# Side-chain requirements of a minibinder against ribosomal protein uL6

The site considered here poses a problem of mixed chemistry. A leucine-rich helical surface lies among lysines, histidines, an arginine and several acidic residues, so a binder must cover nonpolar groups without stripping water from charges it cannot pair. The target is the large ribosomal subunit protein uL6 of *Pelotomaculum thermopropionicum*, and the binder is a 94-residue minibinder that meets it mainly through its first and fourth helices.

Target sequence: MSRIGRQPITVPAGVEVEIDGSTVKVKGPKGQLVKEMHRDMIIKYEDGRLIVERPANDKLHKSLHGLTRTLLNNMVVGVTAGFQKNLELVGVGYRASKQGNKLVLAVGYSHPVEIEPEAGLEIEVPAPTKISIKGVDKEKVGALAAAIRAVRQPEPYKGKGIKYEGEKIRRKVGKAGGKGKK

Starting binder sequence: DEPSDEEVERRVLMILEIILEEGEEGGYEGLSEAEAESMRMLRENGASRRFRRMVRRTFRRAKRRIRERGIESINRFAFVFFDSFMEVEAEEEQ

Predicted complex (target, then binder):
Amino acid sequence: MSRIGRQPITVPAGVEVEIDGSTVKVKGPKGQLVKEMHRDMIIKYEDGRLIVERPANDKLHKSLHGLTRTLLNNMVVGVTAGFQKNLELVGVGYRASKQGNKLVLAVGYSHPVEIEPEAGLEIEVPAPTKISIKGVDKEKVGALAAAIRAVRQPEPYKGKGIKYEGEKIRRKVGKAGGKGKK
Amino acid sequence: DEPSDEEVERRVLMILEIILEEGEEGGYEGLSEAEAESMRMLRENGASRRFRRMVRRTFRRAKRRIRERGIESINRFAFVFFDSFMEVEAEEEQ
């Protein structure tokens, strides 16, 4: 592999990095993250760059090296630009709103469903049928989005429910035209 | 027959990245989708039946471990998958 195949991660100005063994702390304009990487990887911060080294050169540790670079890059992106997931409500009368810090969903149950985000996550309701989840931790943003969608998953005929923005799937099981492709 | 070291490296990295991506879409419930997508990818890339069984066995082991430990992080699952794959590979070589 060329040196470019193992390119270090450039850390932008305004981002602080602390490394204690396998534990990496990244602090930037949008917040901070602390994550523990796999014990077999060596992580260094030099000249504004995060560098991942592997003491073993076998095929599996090369894979772990690639994964570790991805996770570190996500931390840097998270504390600078942040991550966002958008959801849409589909169905007549399906609405989202905020009550204080809580997300309130009216999605066809006999009572509304309330969801409170954990610290570090922010839920916005820019329109009654739109939900935006923001945060610095990519996996926590995704987990909250998934939990919200799970309240009323899109049904297979009309797609009524809560879906990810741009989600196009409606397996019309048992409808004319088949569930096949396009 | 036996994949080159480069091919194993590529496949395992692709699986680990699928785990991250699907976990971000479905949380821990998305891990079933991660396994399914990994199997599709392996079939499309010509992975042998033996290799695919190793990967299924690895997913089964990793899922059991996160359930037992109570781990609730997708990043941690990816590391547990890696550790589990190393063990499964070593067992298959005996």

All structures here are computed, and every effect on binding is a prediction drawn from them rather than a measurement. Each mutant is compared with the parent sequence, meaning the best design up to that point. All changes are made in the binder.

## 1. F79N

The first mutant replaces F79 in helix 4, whose ring rests against target residues M37, H38, L64, L67 and L71, with asparagine. It would seem that F79N leaves predicted affinity for the target far lower. The mutant cannot be placed reliably on the target, so there are no new contacts to describe. A small polar amide probably cannot fill the largely nonpolar space that the ring occupies. The parent sequence is retained.

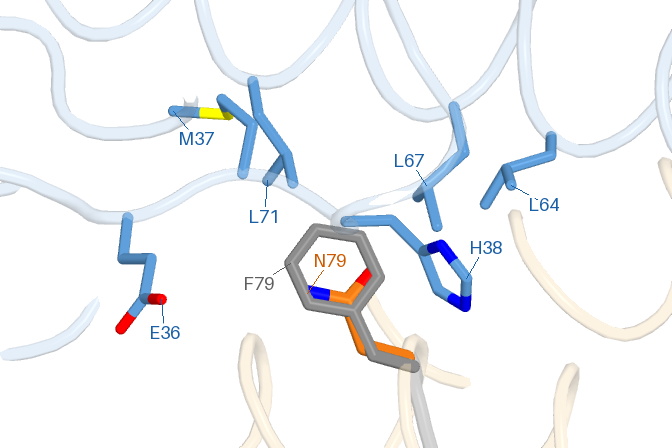
F79N among target residues M37, H38, L64, L67 and L71, with the old side chain in gray, the new one in orange and the target's residues in blue. The close-ups each come from a single predicted structure, whose polar contacts are dashed; the text follows the consensus of the predictions, so the two can differ.

## 2. G23A

G23 lies in helix 1 and has no persistent contact with the target. With G23A, the modelled binder appears to bind the target about as tightly as before. Alanine finds no lasting partner either. It generally suits a helix better than glycine does, but no such benefit is evident here, and the change is not carried forward.

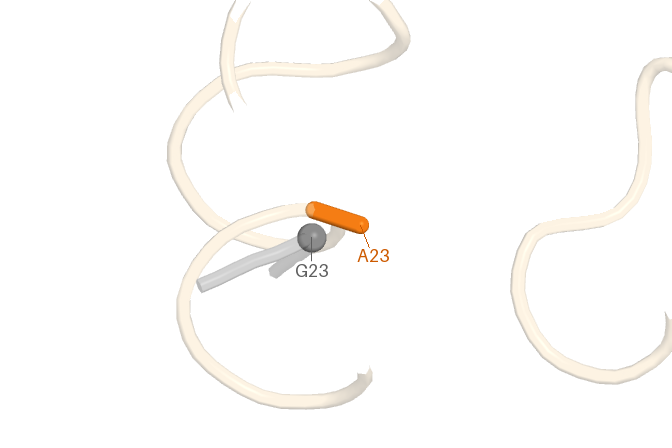
G23A, with no target residue near enough to be drawn.

## 3. D5E and F82L

This mutant lengthens D5 in helix 1, which lies against target K59 and forms a salt bridge with it. It also puts leucine in place of F82 in helix 4, which contacts target H38, L60, H61 and L64. Carrying D5E and F82L, the binder is predicted to be much weaker than the parent sequence. No dependable bound arrangement emerges. Losing an aromatic ring is chemically more drastic than lengthening an acid, but this mutant alone cannot separate the two effects. Neither change is kept.

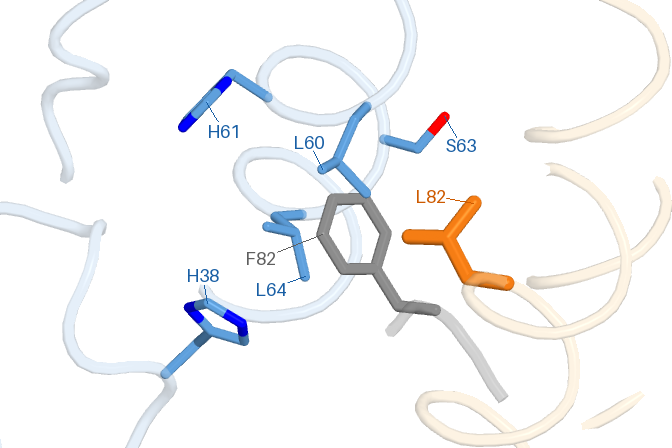
F82L beside target residues H38, L60, H61, S63 and L64.

## 4. L13Y

L13, in helix 1, sits against S63 and G66 of the target. By prediction, L13Y makes the binder neither appreciably tighter nor looser than the parent sequence. Tyrosine touches the same residues, which suggests that there is room for a ring beside the target's glycine but little to gain from it. Leucine stays.

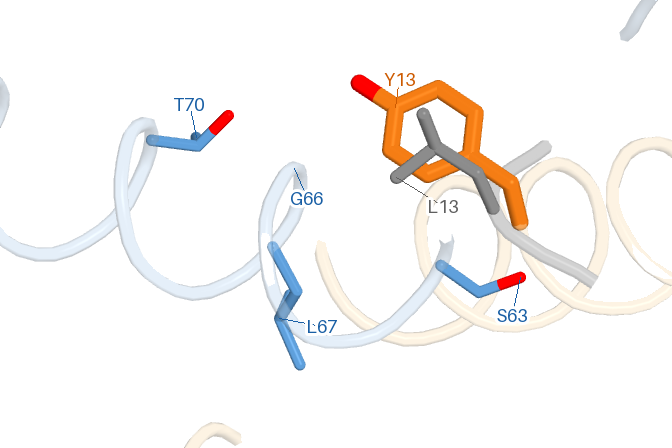
L13Y facing target residues S63, G66, L67 and T70.

## 5. F82L

Here F82L is made alone, again removing the ring that meets target H38, L60, H61 and L64. The computed outcome, with the parent sequence as the point of comparison, is a large loss. Once more the complex cannot be modelled with confidence, so F82L suffices to account for the result of mutant 3, although the effect of D5E remains unknown. Since leucine is also hydrophobic, the size or flat shape of phenylalanine probably matters. F82 is retained.

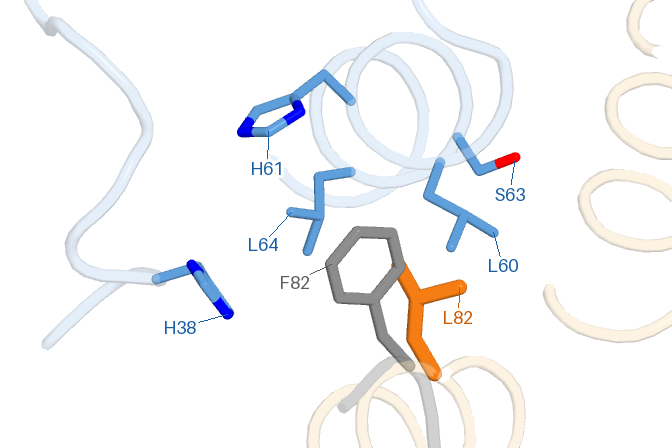
F82L as a single change, with target residues H38, L60, H61 and L64.

## 6. L16E and I74H

L16 in helix 1 contacts target L67, and I74 at the start of helix 4 contacts target E139. It would seem that L16E and I74H together leave predicted affinity lower. Binder E16 still lies against target L67, now joined by binder A78, and H74 forms a backbone hydrogen bond with target E139. The backbone hydrogen bond between binder E9 and target S63 disappears. Pressing a carboxylate against a leucine is a plausible cost, but the histidine may also contribute. Both changes are set aside.

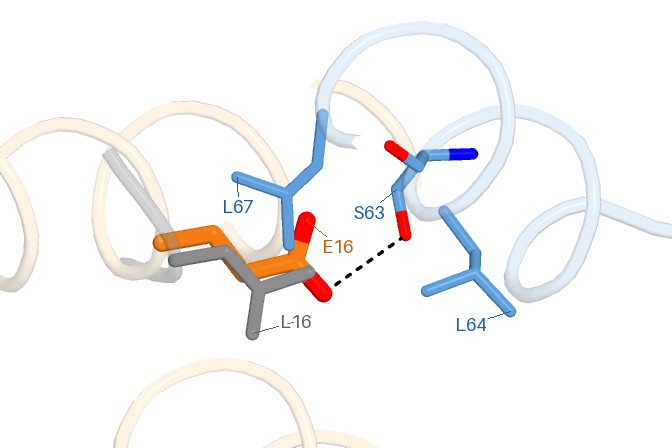
L16E near target residues S63, L64 and L67.

## 7. S73R and F82I

S73, in the loop before helix 4, hydrogen-bonds to target E139, while F82 meets target H38, L60, H61 and L64. With S73R and F82I, the modelled binder appears to bind the target less tightly. R73 has no stable partner, and I82 keeps the target's leucines but loses its histidines. Binder M86 also parts from target H61, while binder L20, N75 and A78 gain contacts with target T70, E139 and L67, respectively. These gains apparently fail to offset the lost hydrogen bond, the lost ring, or both. The parent sequence stands.

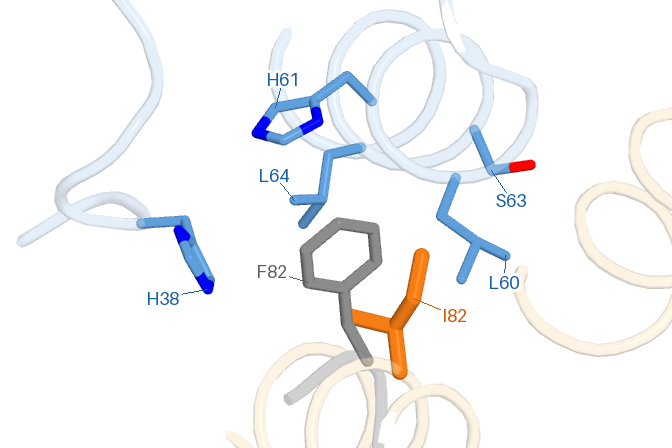
F82I with target residues H38, L60, H61, S63 and L64.

## 8. N75T

N75, near the start of helix 4, touches target L71 and hydrogen-bonds to target E139. Carrying N75T, the binder is expected to be stronger than the parent sequence. Threonine preserves both interactions and adds a backbone hydrogen bond to the same glutamate, while binder L13 now reaches target L67. With a hydroxyl and a methyl group on one short side chain, threonine probably suits this boundary between charged and nonpolar surface. The mutant becomes the parent sequence.

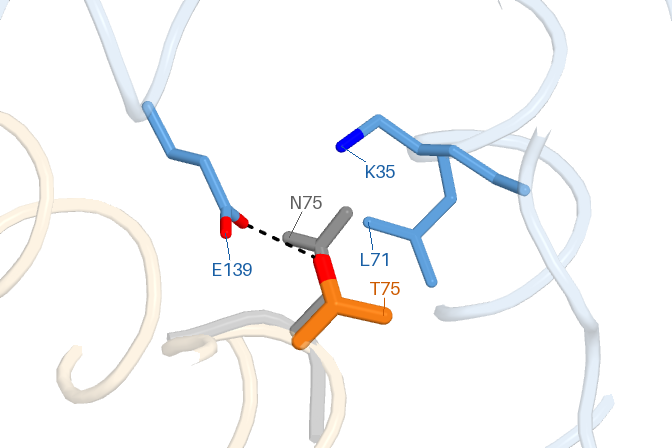
N75T with target residues K35, L71 and E139.

## 9. F82I

On the new parent sequence, isoleucine alone replaces F82, which still contacts target H38, L60, H61 and L64. F82I is predicted to make the binder far looser. Isoleucine again reaches only the target's leucines. In helix 1, L16 gains target S63 and L13 loses target L67. Taken with F82L, this suggests that an aliphatic side chain cannot stand in for a ring against the histidines. The milder loss in mutant 7 does not show that S73R compensates, because the parent sequences differ. F82 stays.

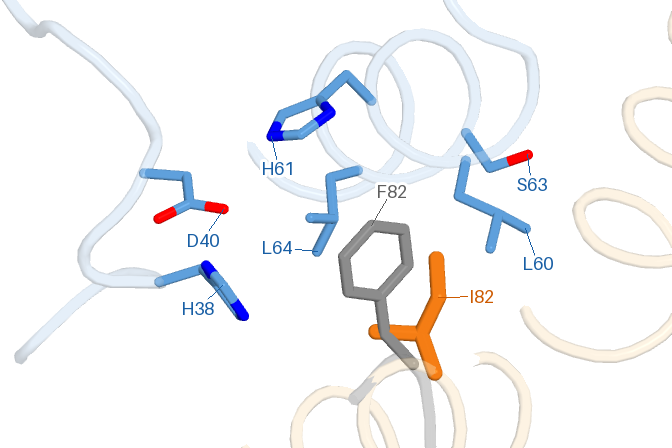
F82I as a single change, surrounded by target residues H38, D40, L60, H61 and L64.

## 10. E89V

E89, toward the end of helix 4, forms a salt bridge with target K59. The predicted outcome for E89V, set against the parent sequence, is a loss. Valine makes no sustained contact with the target, and helix 1 shows the same exchange of contacts as in mutant 9. The likeliest reason is that a charge pair is removed with no nonpolar contact to replace it. Glutamate is retained.

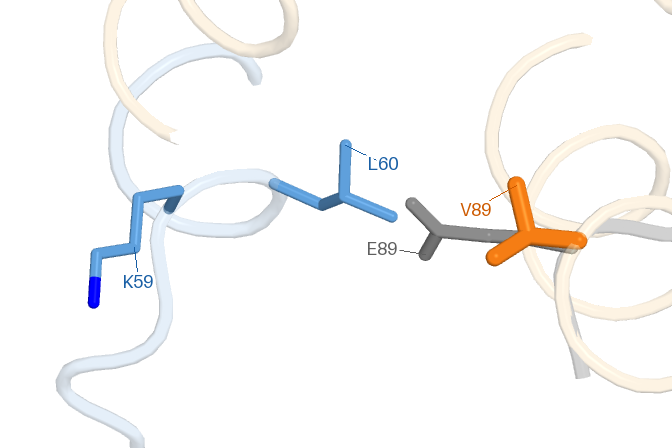
E89V near target residues K59 and L60.

## 11. I74P

In the current parent sequence, I74 both rests against target E139 and forms a backbone hydrogen bond with it. It would seem that I74P leaves computed affinity higher. Proline keeps the packing but, having no amide hydrogen, gives up the hydrogen bond, and binder L16 gains contact with target S63. These contacts do not readily explain the gain. Proline is often favorable in the first turn of a helix, and it may stiffen this segment in a shape suited to binding. I74P joins N75T in the parent sequence.

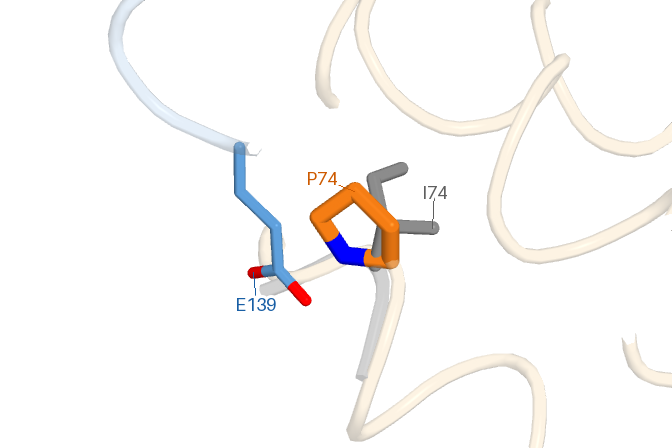
I74P beside target residue E139.

## 12. D83S

D83 in helix 4 hydrogen-bonds to target H38 and forms a salt bridge with target R39. With D83S, the binder is predicted to hold the target less tightly. Serine only grazes the histidine, and the neighboring binder residue F82 loses its contact with it as well. The carboxylate may therefore both pair with the arginine and help hold this target loop against the ring. The change is not kept.

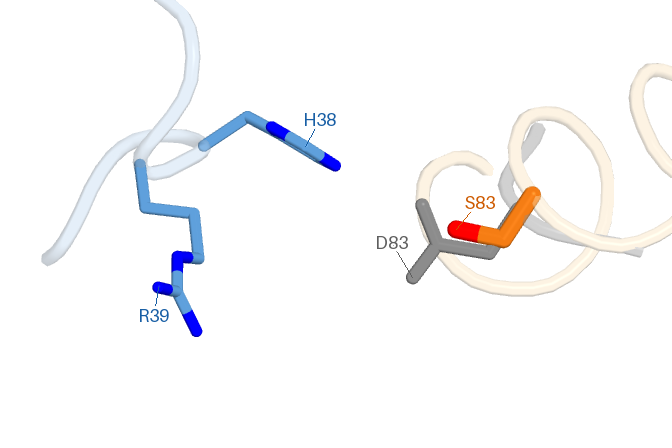
D83S with target residues H38 and R39.

## 13. E24Q

E24 in helix 1 now lies against target G142, and its backbone hydrogen-bonds to that of target A143. Carrying E24Q, the binder is probably little different from the parent sequence in predicted strength. Glutamine keeps the contact with the glycine but not the hydrogen bond, which suggests that neither that bond nor the charge contributes much on balance. The parent sequence is unchanged.

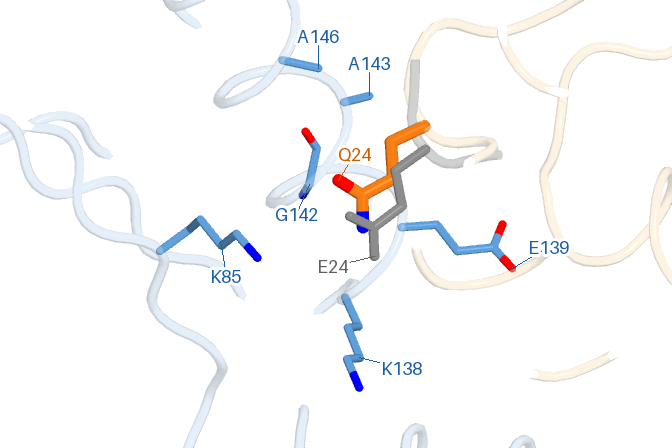
E24Q among target residues K85, K138, G142, A143 and A146.

## 14. L13H

At this stage L13 contacts target S63, G66 and L67. Relative to the parent sequence, L13H likely makes the modelled binder looser. Histidine keeps the serine and glycine but no longer reaches target L67. Since tyrosine is tolerated here, albeit in an earlier parent sequence, a ring as such is unlikely to be the difficulty, and the greater polarity of histidine is a more plausible cause. Leucine is retained.

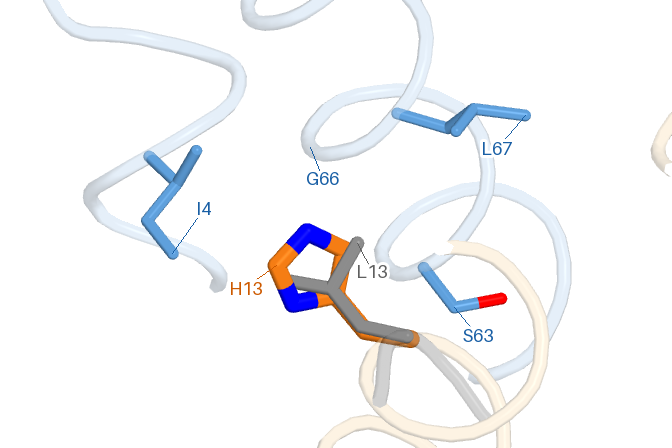
L13H with target residues I4, S63, G66 and L67.

## 15. L13E and A78I

This mutant puts glutamate in place of L13, which touches target S63, G66 and L67, and isoleucine in place of A78 in helix 4, which only brushes target L67. The computed outcome for the pair, compared with the parent sequence, is a loss. I78 settles against target L67, but E13 retains only target S63.

Contacts also shift along helix 1. Binder E9 trades its backbone hydrogen bond with target S63 for simple packing, and L16 moves from target S63 to L64. Binder E17 loses a hydrogen bond to target T70, while E24 gains one to target N74. A penalty for polarity at position 13 would agree with L13H, though the added bulk at 78 could also be responsible. Neither change is carried forward.

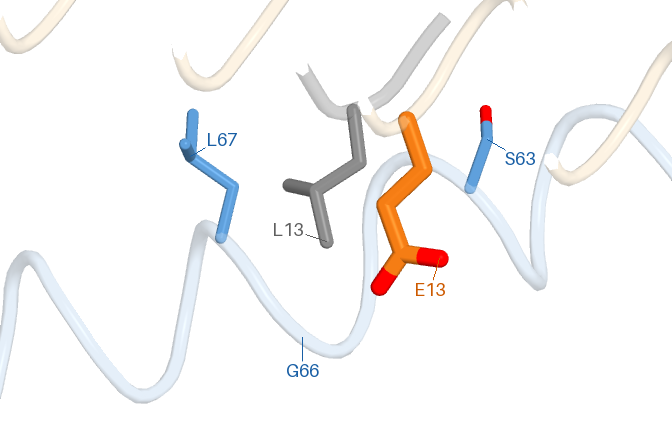
L13E facing target residues S63, G66 and L67.

## 16. E17L and E25Q

Both changes remove a negative charge from helix 1, where E17 hydrogen-bonds to target T70 and E25 makes only glancing contact with target A146. It would seem that E17L and E25Q together leave predicted affinity higher. L17 lies against target T70, Q25 forms a backbone hydrogen bond with target Y164, and L13 loses contact with target L67. Leucine may suit the threonine's methyl group, and a neutral amide is easier to shield from water than a carboxylate, but neither change is tested alone. Both are kept.

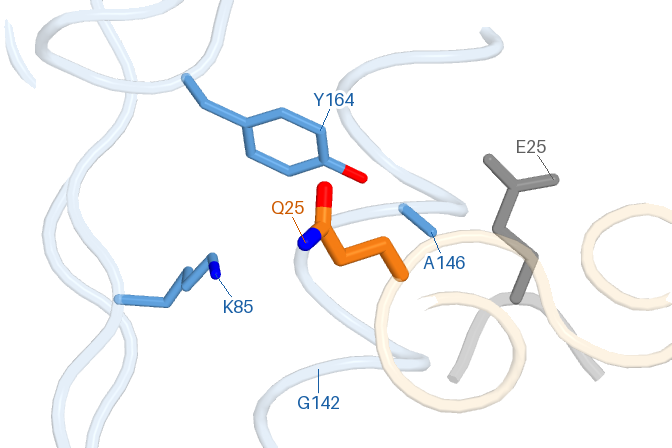
E25Q, with the old binder laid onto the new pose, near target residues K85, G142, A146 and Y164.

## The resulting design and what the site favors

The best design carries E17L, E25Q, I74P and N75T. It is predicted to bind far better than the starting sequence, and its interface is modelled with confidence.

Final binder sequence: DEPSDEEVERRVLMILLIILEEGEQGGYEGLSEAEAESMRMLRENGASRRFRRMVRRTFRRAKRRIRERGIESPTRFAFVFFDSFMEVEAEEEQ

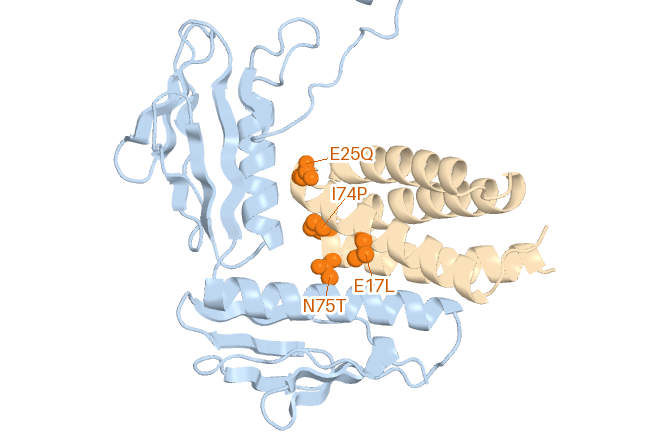
The whole final complex, with the target in pale blue, the binder in pale orange and the side chains that differ from the start as orange spheres.

The predictions favor, above all, phenylalanine at binder positions 79 and 82, where the target's leucines meet its histidines. Asparagine at 79, or leucine or isoleucine at 82, is very costly as a single change. Beside this core, they favor the acidic D83 and E89, opposite target R39 and K59, over the neutral replacements tried. At the start of helix 4, near target E139, they prefer proline at 74 and threonine at 75, each supported by a single change.

Along helix 1, the predictions lean toward nonpolar side chains at positions 13, 16 and 17, facing the target helix from S63 to T70. Histidine at 13 and acids along this face appear best avoided, although the evidence on the acids, like that for glutamine at 25, comes only from paired changes. Positions 23 and 24 accept the conservative changes tried with little predicted effect on binding.